# Fitting an antibody to harbor seal leptin

The antibody in this post covers a mostly helical face of leptin, the appetite-regulating hormone, from the harbor seal (Phoca vitulina). This surface mixes small nonpolar patches with polar and charged side chains. All structures here are predictions, and every change in binding is calculated from them rather than measured.

Leptin sequence: VPIQRVQDDTKTLIKTIITRINDISPPQGVCSRPRVAGLDFIPRVQSVRTLSGMDQILATYQQILTSLQSRSVVQIANDLANLRALLRLLASAKSCPVPRARGSDTIKGLGNVLRASVHSAEVVALSRLKAALQDMLRQLDRNPGC

Starting antibody variable domains: VH: QVQLQESGPGLVKPSETLSLTCTVSGFSVSDYFWHWVRQAPGKGLEWLGVILNSGSSQYNTPFTSRLTISVDTSKNQFSLKLSSVTAADTAVYYCARLSVFEGSHWGQGTLVTVSS VL: EIVLTQSPDFQSVTPKEKVTITCRASQSISHYLHWYQQKPDQSPKLLIKHASTLASGIPSRFSGSGSGTDFTLTINSLEAEDAATYYCQQDYIAPWTFGQGTKLEIK

Backbone model:
């Protein structure tokens, strides 16, 4: 499969995931200031310039979303797995070393989210995932490294 | 090329456990989410559930107490167990990878009849 | 759970005719609606993804439209090989659900 078609499909899937997040997690009201104690385990967006870095971020979010056991994020988690598969095809087309198929690290603080507030964790996770995906969309146009 | 193939007994007695295995070739079973879908004779398609690569499963509501989906990475397989079956569980069972971006891949289907 | 209702359940058609099948969702699913074709004794095959995008390898006589709750699959010039049962399917919110199916026969 041509590398350009894989790249186009990857960007399309990213846009699809962003749209789905917007559909299921509308912006919160502007009258409250969020103070989200205990959710620092959810990564903040940082610019990522490599395919392997993108995969690791996606693996982390996949683990977070599957741990929430929310019906509304099942399709997003499925799409993240498919996105990681497309990134592996891109990496292969660029002769990169094959990245690990999954993350193996335990996420600190995940048990606390199950006891404190699953809904708040979901809203924060989806908001930050959306920002990460937007950054990945930009970085794919910049011919990311391995 | 991805290929999925269901295997298991075609006949199961009422109240027993229906057990099926899907063998995956072309891809690693640990790289994707895997689904089971069934179709009773003359009826439509019914989604049963999905196994996530974390080992967690999500099941359709009527099956949450009876259905287990699991993965065996050493054999590149995933499996379905449905307990306490009745005649209503008679159906063709499909294993599938449901991705609209890389195309959907389905096994050929296997008929399981629940009968005395 | 999101219920998908197809219409008609059955249609007997002549080759070269235009065929329209509808799918109505019990709540809005935006564009997260897909169409499958299932021929006798075969597994389902993806035809249309995200309401209107043709799947790879599918002939251009197939098209889809709609968003929200109302969706349409169109076959613009029916071929004999198109005799099959057609299902809509949503993946907006779990559980994934299918319509009851529309069977097309050739006269």
């Amino acid at each position: 499969v041509p590398i350009q078609r894989v790249q186009d499909d990857t960007k399309t899937l990213i846009k699809t995931i962003i749209t789905r997040i917007n559909d299921i997690s509308p912006p919160q009201g502007v009258c409250s200031r969020p103070r989200v104690a205990g959710l620092d385990f959810i990564p903040r967006v940082q610019s990522v310039r490599t395919l392997s870095g993108m995969d690791q971020i996606l693996a982390t979010y996949q683990q977070i979303l599957t741990s929430l056991q929310s019906r509304s994020v099942v399709q997003i988690a499925n799409d993240l797995a498919n996105l990681r598969a497309l990134l592996r095809l891109l990496a292969s087309a660029k002769s990169c070393p094959v990245p690990r198929a999954r993350g193996s690290d335990t996420i600190k603080g995940l048990g606390n989210v199950l006891r404190a507030s699953v809904h708040s964790a979901e809203v924060v996770a989806l908001s930050r995932l959306k920002a990460a995906l937007q950054d990945m969309l930009r970085q794919l146009d910049r011919n990311p490294g391995c | 090329q991805v290929q999925l193939q269901e295997s298991g007994p075609g006949l199961v007695k009422p109240s027993e456990t229906l057990s099926l295995t899907c063998t995956v070739s072309g891809f690693s079973v640990s790289d994707y989410f895997w689904h089971w879908v069934r179709q009773a004779p003359g009826k439509g398609l019914e989604w049963l559930g999905v196994i996530l690569n974390s080992g967690s499963s999500q099941y359709n509501t009527p099956f949450t107490s009876r259905l287990t989906i699991s993965v065996d990475t050493s054999k590149n397989q995933f499996s379905l167990k449905l307990s306490s079956v009745t005649a209503a569980d008679t159906a063709v069972y499909y294993c599938a990878r449901l991705s609209v971006f890389e195309g959907s891949h389905w096994g050929q289907g296997t008929l399981v009849t629940v009968s005395s | 759970e999101i219920v998908l209702t197809q219409s008609p359940d059955f249609q007997s058609v002549t080759p070269k005719e235009k065929v329209t099948i509808t799918c109505r969702a019990s709540q809005s699913i935006s564009h997260y609606l897909h169409w499958y074709q299932q021929k006798p004794d075969q597994s389902p095959k993806l035809l249309i993804k995200h309401a209107s995008t043709l799947a790879s390898g599918i002939p251009s006589r197939f098209s889809g439209s709609g968003s929200g709750t109302d969706f349409t699959l169109t076959i613009n010039s029916l071929e004999a090989e198109d005799a099959a049962t057609y299902y809509c399917q949503q993946d907006y919110i779990a559980p994934w659900t299918f319509g009851q199916g529309t069977k097309l026969e050739i006269k």

Residues are numbered sequentially along each chain, not by an antibody scheme. Each round applies a few replacements to the working design, the best so far. Antibody residues are marked heavy-chain or light-chain, and the residues they touch are leptin's.

1. What do heavy-chain S28->L/S99->D and light-chain W96->R do? Heavy-chain S28 has no steady partner and S99 grazes leptin's N82, while light-chain W96 rests against Q75. The modelled interaction gets stronger, and this becomes the working design. The new aspartate hydrogen-bonds to N82, the arginine hydrogen-bonds to Q75, and the leucine just reaches R100. Giving leptin's amide side chains polar partners probably helps, though no single replacement can take the credit.

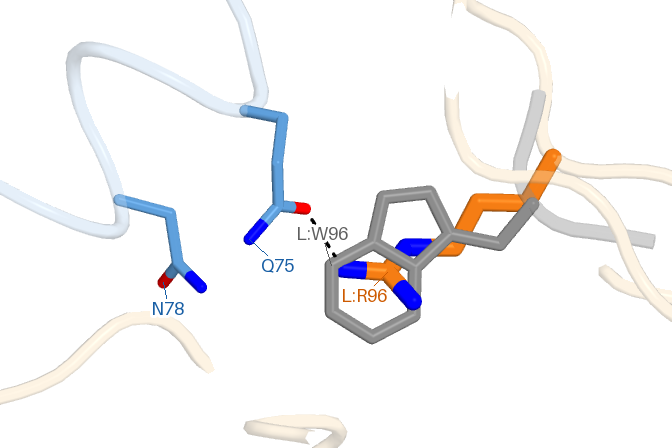
Light-chain W96->R near leptin's Q75 and N78, with the old side chain in gray, the new one in orange and leptin's residues in blue. Throughout, dashed lines are the polar contacts of just the one model drawn; the text counts only contacts that most of the models share.

2. How about heavy-chain Q58->N with light-chain Y32->F/A94->L? The glutamine brushes leptin's R71 and V74, the tyrosine lies against R20 and hydrogen-bonds to D23, and the alanine touches V74 and bonds to R71 through its backbone. The modelled interaction is about the same, so the working design stays. The phenylalanine covers T16, T19 and R20 but cannot bond to D23, and the leucine keeps V74 while losing R71. New packing may offset the lost hydrogen bonds.

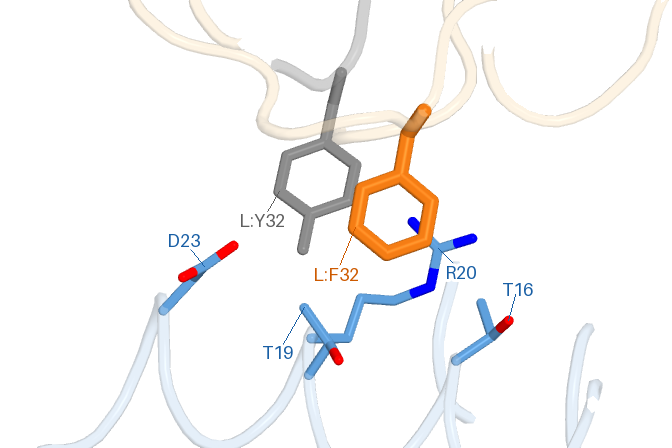
Light-chain Y32->F beside leptin's T16, T19, R20 and D23.

3. What happens with heavy-chain F33->Q/Q58->L and light-chain Y92->W/I93->W? Heavy-chain F33 sits among leptin's Q62, A77, N78 and A81, while Q58 skims R71 and V74. Light-chain Y92 touches I24 and bonds to the backbone of D23, and I93 leans on R71. The modelled interaction gets far weaker, and the set is dropped. The antibody can no longer be placed reliably, so its new contacts are unknown. Losing a well-seated ring and crowding in adjacent tryptophans are both plausible causes.

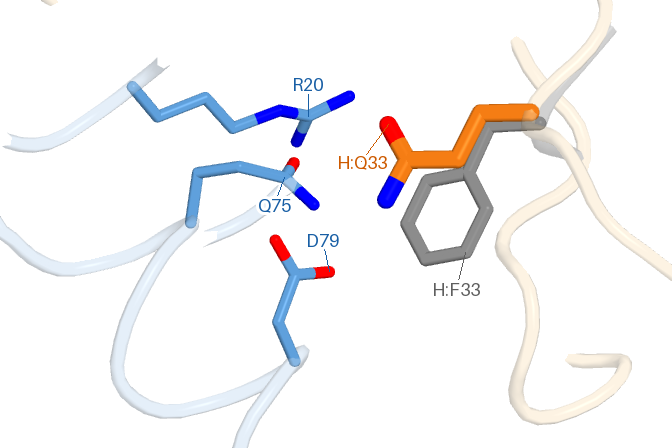
Heavy-chain F33->Q with leptin's R20, Q75 and D79, the old antibody overlaid on the new pose.

4. Do heavy-chain Q58->N/E102->Q and light-chain Y32->F make a difference? The glutamine lightly touches leptin's R71 and V74, the glutamate grazes L86, and the tyrosine meets R20 and D23. The modelled interaction holds roughly level, and nothing is kept. The asparagine settles on V74, the new glutamine on L86, and the phenylalanine on T16, T19 and R20. Losses elsewhere, including the bond from heavy-chain N53 to leptin's Q62, may cancel these gains.

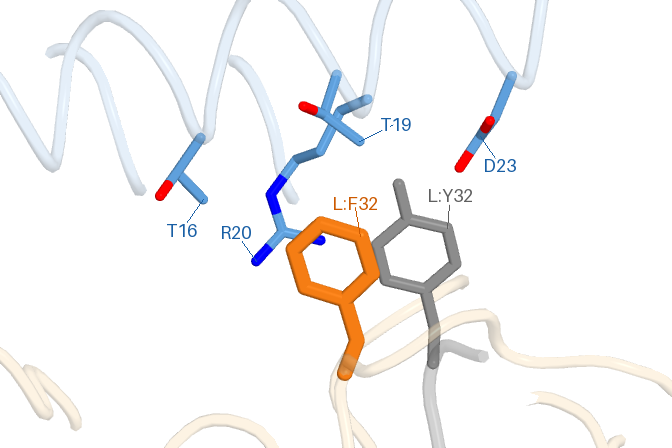
Light-chain Y32->F among leptin's T16, T19, R20 and D23.

5. What comes of heavy-chain Y32->H/F33->I and light-chain A94->E? The tyrosine rests on leptin's A85, the phenylalanine spans Q62, A77, N78 and A81, and the alanine meets R71 and V74. Little changes in the modelled interaction, and the working design stands. The histidine hydrogen-bonds to N82, the isoleucine reaches only N78, and the glutamate stays against R71 and V74. A smaller nonpolar residue seems tolerable at heavy-chain 33, perhaps with help from the new bond next door.

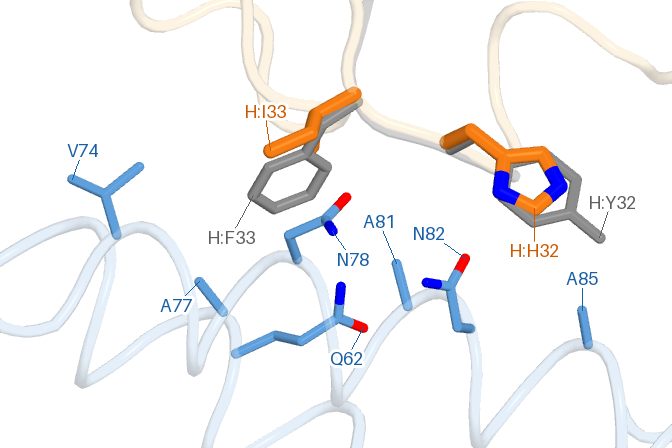
Heavy-chain Y32->H/F33->I with leptin's Q62, A77, N78, A81, N82 and A85.

6. How does heavy-chain Q58->F fare with light-chain Y32->F/A94->L? The glutamine and alanine both lie by leptin's R71 and V74, and the tyrosine by R20 and D23. The modelled interaction comes out about even, so these are set aside. The ring at heavy-chain 58 spreads over leptin's Q69, S70, R71 and V74, while the light-chain pair again gives up bonds to D23 and R71. Wider contact at one position apparently need not improve the whole.

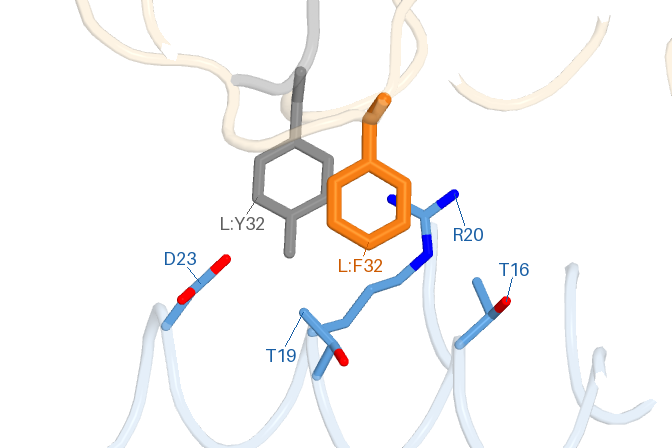
Light-chain Y32->F facing leptin's T16, T19, R20 and D23.

7. What if one loop takes light-chain Y92->K/I93->L/A94->L together? The tyrosine holds leptin's D23 and I24, the isoleucine touches R71, and the alanine meets R71 and V74. The modelled interaction gets weaker, and the loop reverts. The lysine only brushes R20 and Q75, and light-chain L93 only skims R71 and S72, although L94 keeps V74 and a backbone bond to R71. A looser fit along the loop is the likely cost.

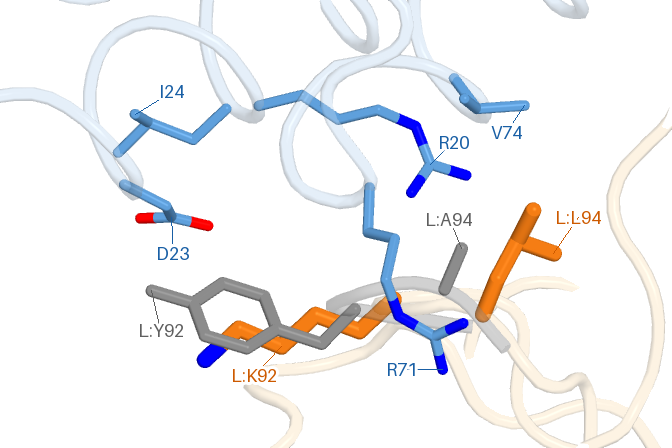
Light-chain Y92->K/A94->L with leptin's R20, D23, I24, R71 and V74.

8. Where do heavy-chain F101->S and light-chain Y32->F lead? The heavy-chain ring lies on leptin's T12 and L13, and the light-chain ring on R20 and D23. The result is a far weaker modelled interaction, and neither is kept. The serine makes only glancing contact with D9, L13 and L86, the new phenylalanine sits as before, and heavy-chain D31 loses its salt bridge to leptin's R88. Since the light-chain replacement was tolerated in earlier combinations, suspicion falls on the lost heavy-chain ring.

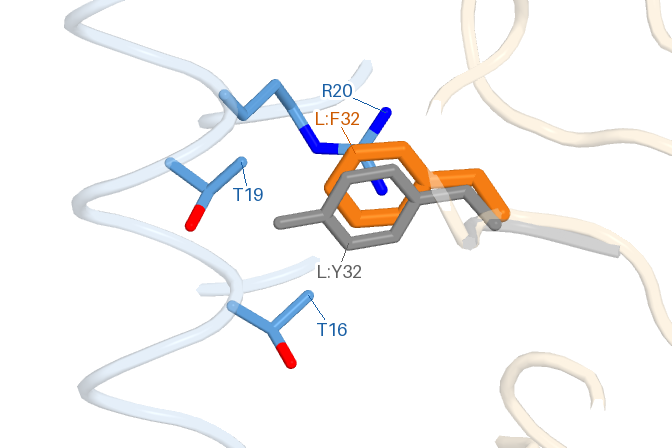
Light-chain Y32->F with leptin's T16, T19 and R20, the old antibody overlaid on the new pose.

9. What is the effect of heavy-chain R97->Y/D99->E/F101->N? The arginine grazes leptin's N82, the aspartate hydrogen-bonds to it, and the phenylalanine covers T12 and L13. The modelled interaction weakens sharply, and the set is discarded. No dependable arrangement of the complex emerges, so there are no contacts to read. Disturbing this loop's hold on both N82 and the T12 and L13 patch may be too much at once.

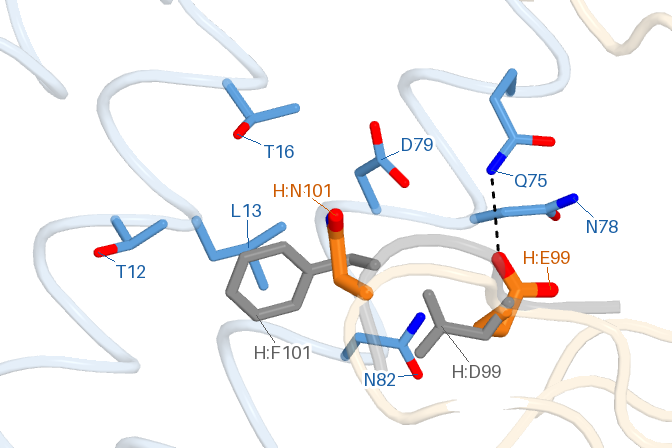
Heavy-chain D99->E/F101->N with leptin's T12, L13, T16, Q75, N78, D79 and N82.

10. How do heavy-chain Y32->F/E102->Q and light-chain Y32->F/I93->L combine? The old heavy-chain pair touches leptin's A85 and, faintly, L86, while the light-chain pair meets R20, D23 and R71. The modelled interaction gets slightly stronger, and all four enter the working design. Heavy-chain F32 covers A81 and A85, and Q102 rests on L86. Light-chain F32 covers T16, T19 and R20, and L93 moves to S72. Closer packing along the helices may explain the small gain.

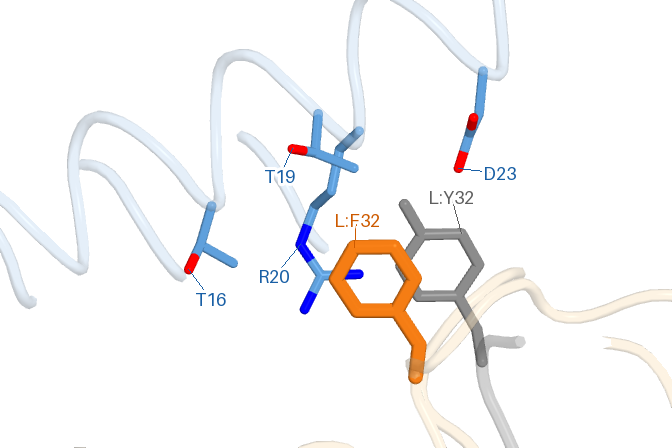
Light-chain Y32->F next to leptin's T16, T19, R20 and D23.

11. What follows from heavy-chain N53->L and light-chain D91->H? The asparagine now has no steady partner, while the aspartate forms a salt bridge with leptin's R20 and touches Q75. The modelled interaction hardly moves, and the pair is left out. The leucine reaches Q62, and the histidine keeps the backbone bond to R20 while trading the salt bridge for a hydrogen bond. That bond, with the added packing, may make up for the lost charge.

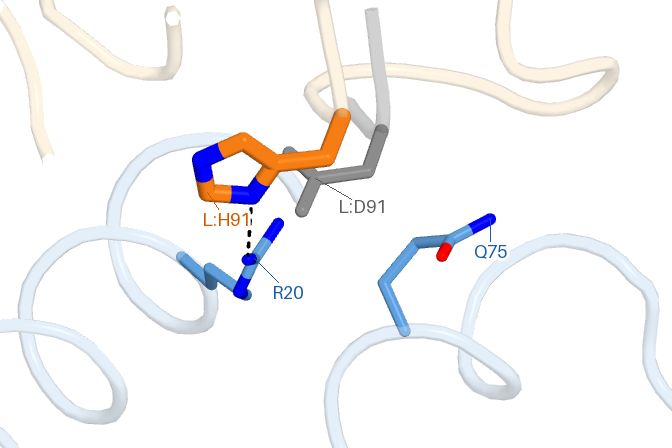
Light-chain D91->H beside leptin's R20 and Q75.

12. What about heavy-chain Q58->Y/F101->S with light-chain R96->P? The glutamine lies against leptin's R71 and V74, the phenylalanine covers T12 and L13, and the arginine bonds to Q75. The modelled interaction stays about where it was, leaving the working design in place. The tyrosine meets Q69 and V74, the serine scarcely reaches L13, and the proline has no steady contact. The same serine accompanied a large loss in round 8, so its cost seems to depend on context. The contacts do not clearly explain why.

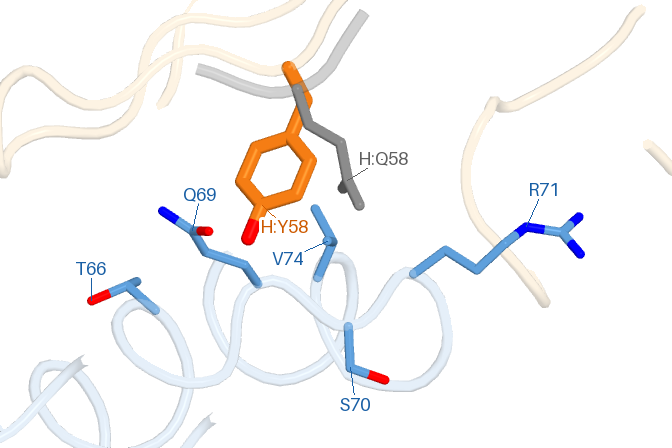
Heavy-chain Q58->Y with leptin's T66, Q69, S70, R71 and V74.

13. How does the design respond to heavy-chain L98->E and light-chain Y92->R? The leucine brushes leptin's N78 and N82, and the tyrosine rests on D23. The modelled interaction becomes far weaker, and both are dropped. The arginine forms a salt bridge with D23, but the glutamate lands near leptin's negatively charged D79, and the antibody shifts. Heavy-chain R97 also loses its bond to N82. Repulsion between like charges is a likely cause.

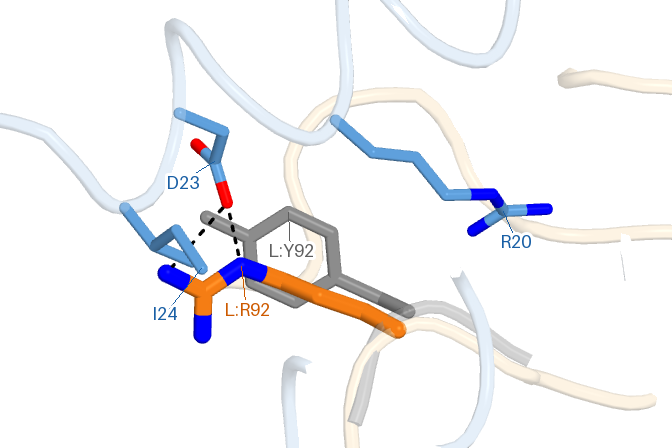
Light-chain Y92->R near leptin's R20, D23 and I24.

14. What do heavy-chain S54->Q and light-chain A55->M bring? The serine just reaches leptin's T66, and the alanine has no regular partner. A slightly stronger modelled interaction carries both into the working design. Neither new side chain touches leptin steadily, so the contacts leave this gain unexplained.

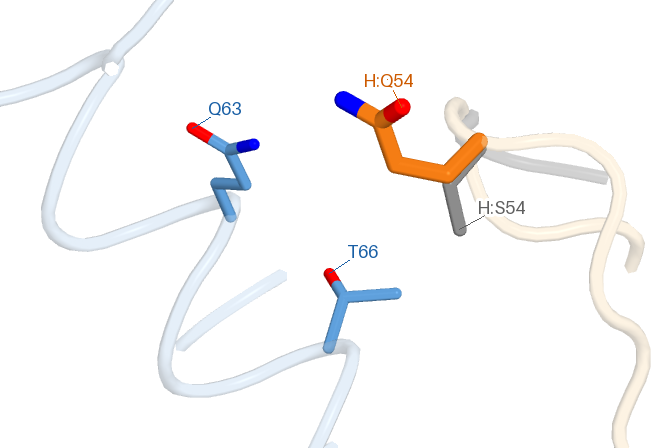
Heavy-chain S54->Q with leptin's Q63 and T66.

15. What happens when heavy-chain L52->S joins light-chain Y92->R/A94->L? The leucine lies on leptin's T66, the tyrosine rests on D23, and the alanine now only skims R71 and Q75. The modelled interaction strengthens slightly, and all three are kept. The arginine forms a salt bridge with D23, the new leucine covers V74 and Q75, and heavy-chain Q54 settles on T66, which the serine only grazes. These may share the credit. The arginine's presence here also points to the glutamate as the trouble in round 13.

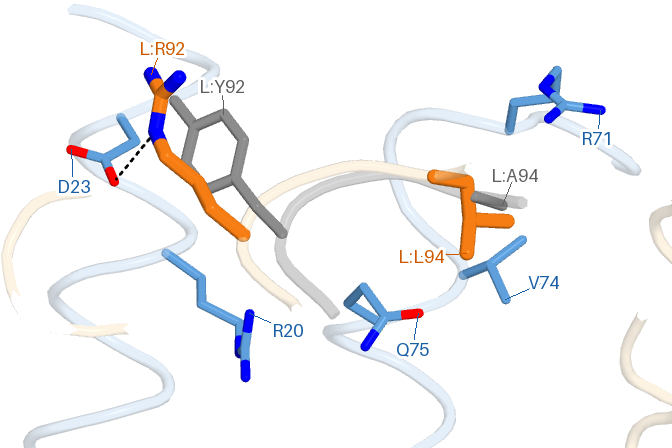
Light-chain Y92->R/A94->L with leptin's R20, D23, R71, V74 and Q75.

The design from round 15 is the best overall, with a far stronger modelled interaction than the start. It carries heavy-chain S28->L/Y32->F/L52->S/S54->Q/S99->D/E102->Q and light-chain Y32->F/A55->M/Y92->R/I93->L/A94->L/W96->R.

Final sequence: VH: QVQLQESGPGLVKPSETLSLTCTVSGFLVSDFFWHWVRQAPGKGLEWLGVISNQGSSQYNTPFTSRLTISVDTSKNQFSLKLSSVTAADTAVYYCARLDVFQGSHWGQGTLVTVSS VL: EIVLTQSPDFQSVTPKEKVTITCRASQSISHFLHWYQQKPDQSPKLLIKHASTLMSGIPSRFSGSGSGTDFTLTINSLEAEDAATYYCQQDRLLPRTFGQGTKLEIK

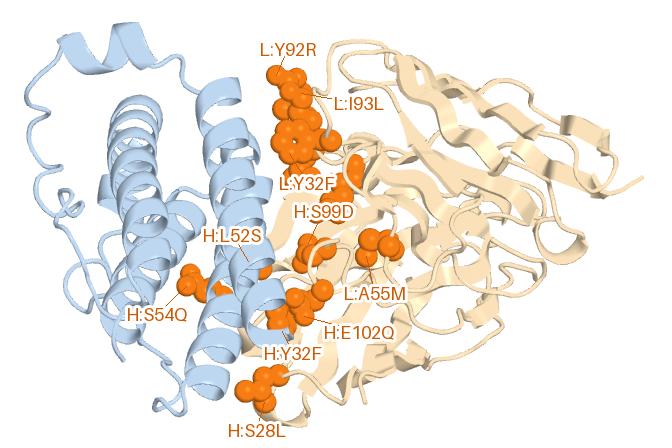
The whole final complex, with leptin in pale blue, the antibody in pale orange and side chains that differ from the start as orange spheres.

So what does this face of leptin want? The predictions favor opposite charges for its charged residues: heavy-chain D31 at leptin's R88 and R100, light-chain R92 at D23, and light-chain D91 at R20, where a hydrogen-bonding histidine also seems acceptable. They favor hydrogen-bond partners for leptin's N82 too, supplied by heavy-chain R97 and D99.

On the helical patches, they favor nonpolar cover. Phenylalanines at heavy-chain 32 and 33 lie over leptin's A77, N78, A81 and A85, and heavy-chain F101 covers T12 and L13. Light-chain F32 spans T16, T19 and R20, and light-chain L94 sits on V74 and Q75.

The predictions argue against a negative charge at heavy-chain 98, close to leptin's D79, and against loosening the light-chain loop at 92 to 94. Polar replacements for the rings at heavy-chain 33 and 101 look risky, though one combination tolerated serine at 101. Because every replacement came with others, each preference is best judged alongside its neighbors.